User: What surface does this antibody Fv cover on its target, a YCII-related domain-containing protein from Cellulomonas?

Target: MSTTTTWTVLLYGDEASWKALDGPALEALDASHRTFVARCAADGHEILASEQLEYAATARVVRRSAGRPAAPTDGPFAETAEQLGGFYLVRTADGVALAQLVAEVLTEDADIRPSVDHSA

Starting Fv: VH: EVQLVESGGGLVQPDGSLRLSCAVSGYDLTFLLDLNWIRQTPGKGLEWVASVKSNGKKYYNPSVKGRITISRDGSKNTFYLQMNSLRAEDTAVYYCAKQLYSQGYNLLDVWGQGTLVTVSS VL: DIQLTQSPSSLSASVGDRVTITCRASKSIDKDDIDQLNWYQQKPGRAPKLLIYAAEKLWSGVPSRFSGSGSGTDFTLTISSLQPEDFATYYCQQSYDNLWTFGQGTKVEIK

Advisor: It covers a largely helical stretch from Trp18 to Val37, plus strand and loop residues from Ile47 to Tyr55. Every structure and outcome here reflects a computational prediction of the interface rather than a laboratory measurement.

Numbering runs sequentially along each chain, following no antibody scheme. Binder residues are marked heavy-chain or light-chain; all others belong to the target.

User: The first round is heavy-chain p.Leu100Phe, in CDR-H3. What happens?

Advisor: The leucine rests against target Leu26 and Asp30. Replacing it is predicted to diminish binding. Phenylalanine also reaches Glu27, but the salt bridge between heavy-chain Lys98 and Asp30 disappears, suggesting that the ring disturbs its surroundings. The starting design remains the baseline, the best so far.

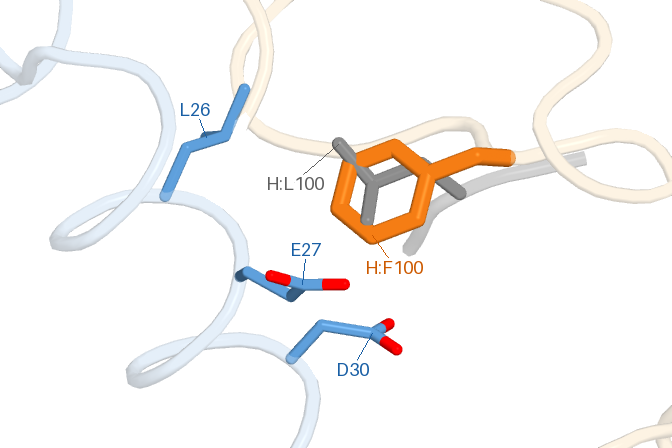
Heavy-chain p.Leu100Phe, with the old side chain gray, the new one orange, and target Leu26, Glu27 and Asp30 blue. Each close-up shows one of several predicted models, with close polar atoms joined by dashes; only those that persist from model to model count as bonds in the text.

User: What about heavy-chain p.Leu32Asn?

Advisor: This CDR-H1 leucine contacts target Val37 and Ile47. The mutant ranks better and becomes the baseline. Asparagine keeps only the Val37 contact, while heavy-chain Gln103 gains one with Leu29 and hydrogen bonds to Glu51 and Asp30 are lost elsewhere. These contacts do not readily explain the gain.

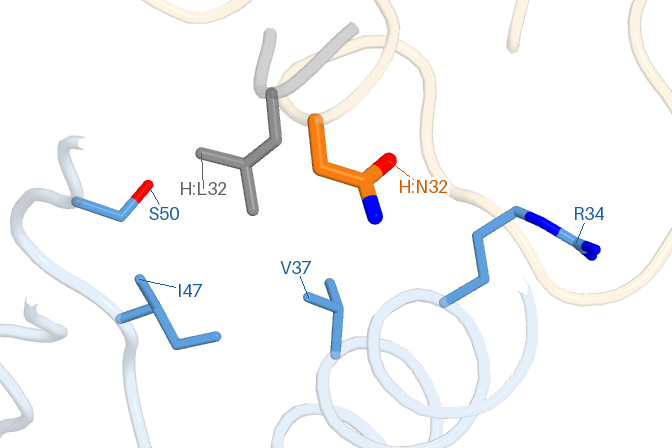
Heavy-chain p.Leu32Asn beside target Arg34, Val37, Ile47 and Ser50.

User: And heavy-chain p.Leu100Ile?

Advisor: The leucine still lies against Leu26 and Asp30. Computed binding is essentially unchanged, so leucine stays. Isoleucine touches the same residues, suggesting that either aliphatic shape fits here.

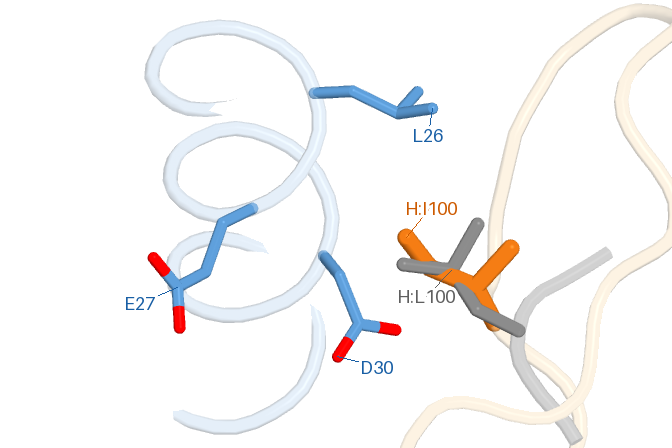
Heavy-chain p.Leu100Ile with target Leu26, Glu27 and Asp30.

User: How does light-chain p.Ile34Phe fare?

Advisor: In the baseline, this CDR-L1 isoleucine only grazes target Lys19 and Tyr55. The mutation ranks about level and is not kept. Phenylalanine sits more fully against both, and Lys19 trades a backbone hydrogen bond from light-chain Asp32 for a salt bridge with light-chain Asp33. The changes may cancel out.

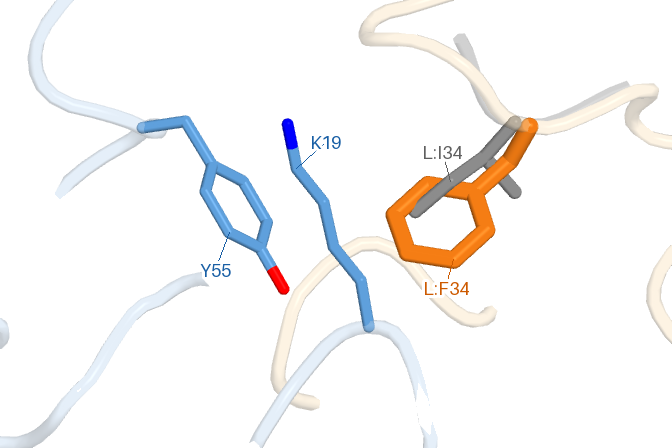
Light-chain p.Ile34Phe near target Lys19 and Tyr55.

User: What does heavy-chain p.Gly104Ser do?

Advisor: This CDR-H3 glycine makes glancing contact with Tyr55. Computed binding goes down sharply, and glycine stays. Serine touches and hydrogen-bonds to Tyr55, but the backbone of heavy-chain Gln103 loses its own bond to that residue. Glycine probably permits a loop shape that a side chain disrupts.

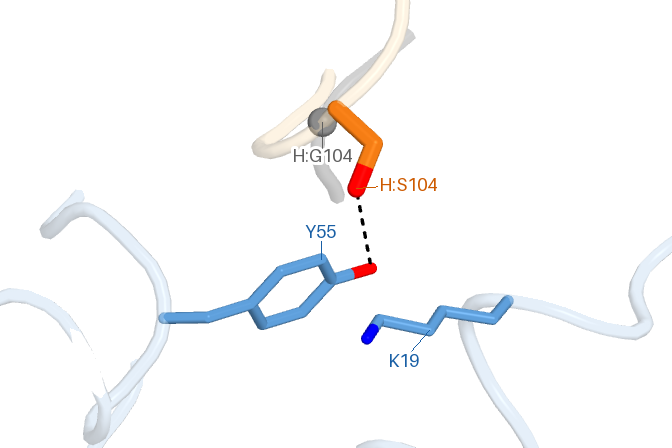
Heavy-chain p.Gly104Ser with target Lys19 and Tyr55.

User: Suppose heavy-chain p.Phe31Ser and p.Leu100Phe come together?

Advisor: The CDR-H1 phenylalanine has no consistent target contact, while the leucine meets Leu26 and Asp30. The pair is predicted to bind far worse and is dropped. Serine finds no lasting partner, the new ring reaches Glu27, and the heavy-chain Lys98 salt bridge to Asp30 is lost again. That echoes the first round, though neither mutation can be assigned the whole decline.

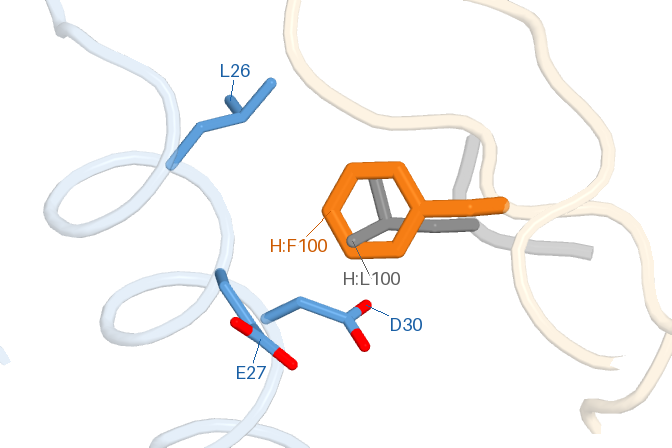
Heavy-chain p.Leu100Phe beside target Leu26, Glu27 and Asp30.

User: What follows from light-chain p.Lys57Gln?

Advisor: This CDR-L2 lysine donates a hydrogen bond to the backbone of target Lys19. The swap is computed to be unfavorable, so the baseline holds. Glutamine merely brushes Leu21 and Asp22. Lysine's reach and charge may better suit the backbone carbonyls near this helix end.

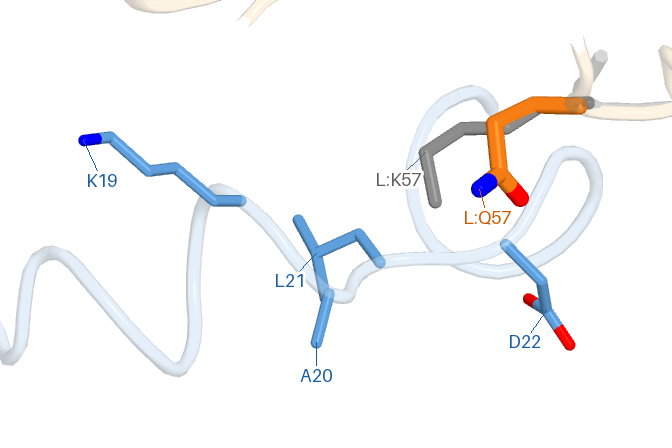
Light-chain p.Lys57Gln near target Lys19, Ala20, Leu21 and Asp22.

User: And light-chain p.Ser60Leu, in the same loop?

Advisor: Serine touches target Pro24 and Glu27 and hydrogen-bonds to the latter. The mutant ranks worse and is set aside. Leucine preserves both contacts but has no hydroxyl to offer the carboxylate, and light-chain bonds to the backbone of Lys19 and Asp22 also vanish. Losing these polar links plausibly accounts for the cost.

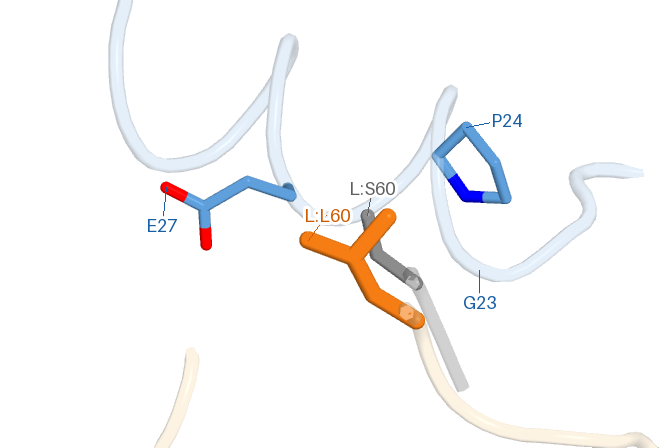
Light-chain p.Ser60Leu with target Gly23, Pro24 and Glu27.

User: How about the framework mutation light-chain p.Tyr53Asn?

Advisor: The tyrosine hydrogen-bonds to the backbone of Leu21, Asp22 and Gly23 and leans on Gly23 and Leu26. Predicted binding hardly moves, and tyrosine is retained. Asparagine only skims Gly23 and Leu26. New interactions elsewhere may compensate, including a hydrogen bond from heavy-chain Tyr105 to the Trp18 backbone and a salt bridge from light-chain Asp33 to Lys19.

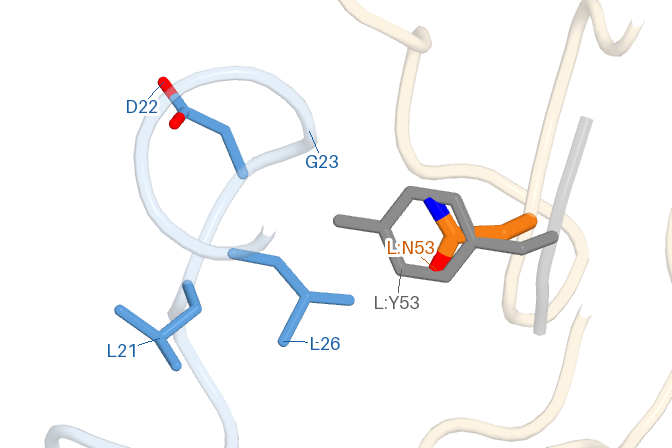
Light-chain p.Tyr53Asn beside target Leu21, Asp22, Gly23 and Leu26.

User: What happens in the round with heavy-chain p.Tyr105Arg?

Advisor: This CDR-H3 tyrosine lies against Lys19 and Leu26 and hydrogen-bonds to the Lys19 backbone. The mutation is predicted to diminish binding greatly and is discarded. Arginine keeps those contacts and adds a bond to the Trp18 backbone, while light-chain Lys57 loses its bond to Lys19. A positive charge probably suits a site between lysine and leucine less well than an aromatic ring does.

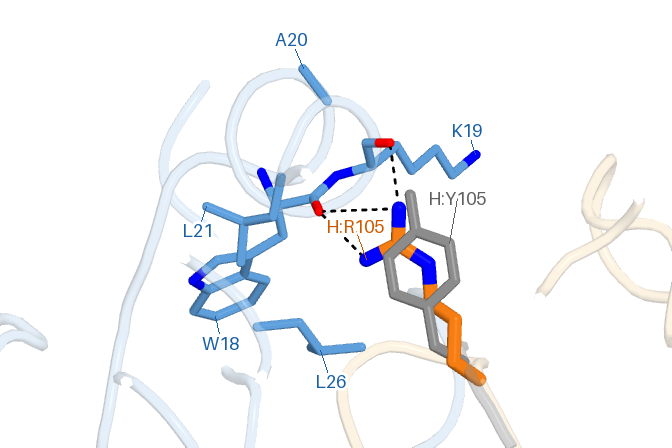
Heavy-chain p.Tyr105Arg among target Trp18, Lys19, Ala20, Leu21 and Leu26.

User: And heavy-chain p.Tyr27Phe with p.Tyr105Lys?

Advisor: The first tyrosine, in CDR-H1, lightly touches Arg34 and Ala38; the second contacts Lys19 and Leu26 as before. Computed binding goes down, so neither mutation is kept. Phenylalanine settles against Arg34, and lysine retains the packing but bonds to the backbone of Trp18 instead of Lys19. Positive charge near Lys19 is again a suspect, although this pair does not isolate it.

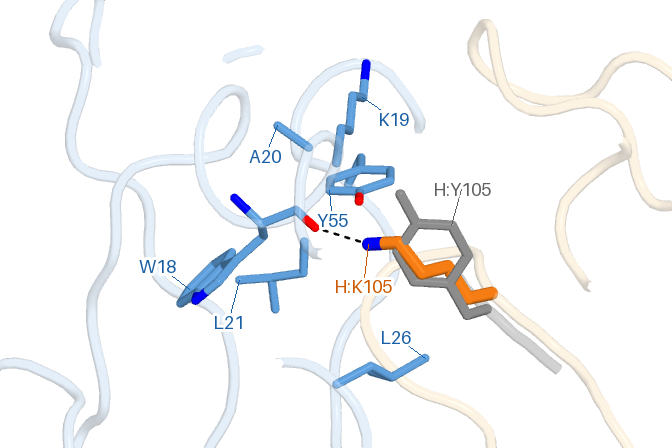
Heavy-chain p.Tyr105Lys with target residues including Trp18, Lys19, Leu26 and Tyr55.

User: What does heavy-chain p.Gln103Tyr do?

Advisor: This CDR-H3 glutamine contacts Trp18 and Leu29, and its backbone hydrogen-bonds to Tyr55. The mutation is predicted to boost binding and joins the baseline. Tyrosine preserves those interactions, adds packing against Gln52, Tyr55, Gly85 and Glu108, and hydrogen-bonds to Glu108. The ring seems to fill a partly hydrophobic pocket, with a carboxylate available for its hydroxyl.

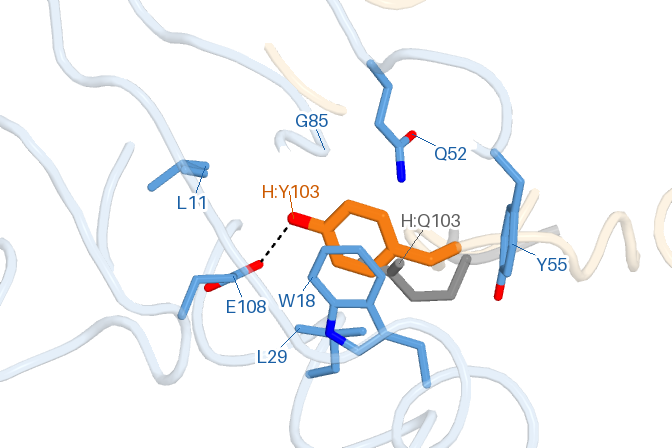
Heavy-chain p.Gln103Tyr among target Leu11, Trp18, Leu29, Gln52, Tyr55, Gly85 and Glu108.

User: How do heavy-chain p.Leu33Tyr and p.Tyr101Phe fare together?

Advisor: The CDR-H1 leucine has no stable target partner. The CDR-H3 tyrosine touches Asp30, His33 and Gln52, with its backbone bonded to Asp30. The double mutant is predicted to bind better, and both mutations carry forward.

The new heavy-chain Tyr33 rests on Asp30 and Arg34 and hydrogen-bonds to the side chain and backbone of Asp30. Heavy-chain Phe101 keeps the old contacts and adds Leu29, while heavy-chain Asn32 gains a bond to Ser50. Either the added polar bonds or the more hydrophobic ring could contribute; their shares cannot be separated.

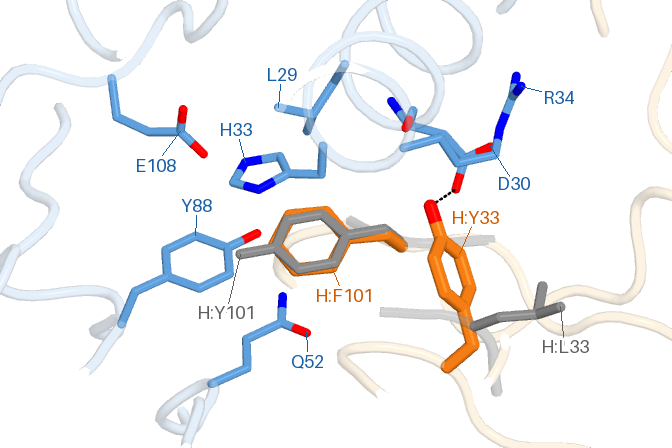
Heavy-chain p.Tyr101Phe and p.Leu33Tyr with target residues including Leu29, Asp30, His33, Arg34 and Gln52.

User: What about heavy-chain p.Phe31His with p.Ser102Trp?

Advisor: The phenylalanine now lies against Ile47 and Ala49. The CDR-H3 serine touches Leu26 and bonds through its backbone to Gln52. The pair is computed to be roughly neutral, leaving the baseline in place. Histidine contacts Val37 and Ile47 and bonds to the Ile47 backbone. Tryptophan meets Leu29, Asp30, His33 and Gln52 and bonds to Asp30, while heavy-chain Phe101 loses its Leu29 contact and Asp30 bond. The loop appears to redistribute contacts with little net benefit.

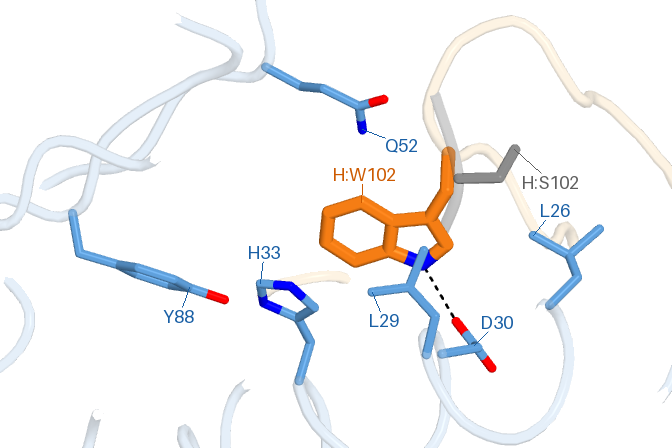
Heavy-chain p.Ser102Trp with target residues including Leu29, Asp30, His33 and Gln52.

User: Which design is best overall?

Advisor: The one carrying heavy-chain p.Leu32Asn, p.Leu33Tyr, p.Tyr101Phe and p.Gln103Tyr, with the light chain unchanged. It ranks far better than the start, and its interface is confidently predicted.

Final Fv: VH: EVQLVESGGGLVQPDGSLRLSCAVSGYDLTFNYDLNWIRQTPGKGLEWVASVKSNGKKYYNPSVKGRITISRDGSKNTFYLQMNSLRAEDTAVYYCAKQLFSYGYNLLDVWGQGTLVTVSS VL: DIQLTQSPSSLSASVGDRVTITCRASKSIDKDDIDQLNWYQQKPGRAPKLLIYAAEKLWSGVPSRFSGSGSGTDFTLTISSLQPEDFATYYCQQSYDNLWTFGQGTKVEIK

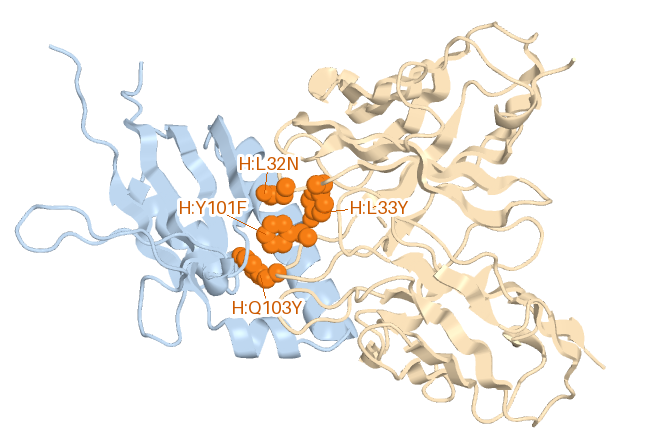
The whole final complex, with the target pale blue, the binder pale orange and side chains that differ from the start as orange spheres.

User: So what does this target want from a binder?

Advisor: The predictions favor an aromatic CDR-H3. Heavy-chain Tyr103 packs by Trp18 and Leu29 while bonding to Glu108, and heavy-chain Tyr105 covers Lys19 and Leu26. Around Asp30, they favor heavy-chain Phe101 and Tyr33, supported only as a pair, and leucine or isoleucine at heavy-chain position 100, which leaves the heavy-chain Lys98 salt bridge intact.

Polar side chains are preferred around that core: heavy-chain Asn32, which ends up bonding to Ser50 and Tyr88, and light-chain Ser60, facing Glu27. Lysine outranks glutamine at light-chain position 57, although its bond to Lys19 is absent from the final model.

The predictions argue against phenylalanine at heavy-chain position 100, serine in place of heavy-chain Gly104, positive charge at heavy-chain position 105 and leucine at light-chain position 60. Extra contacts alone do not reliably raise computed binding, so a new side chain is best judged together with the neighboring interactions it preserves or displaces.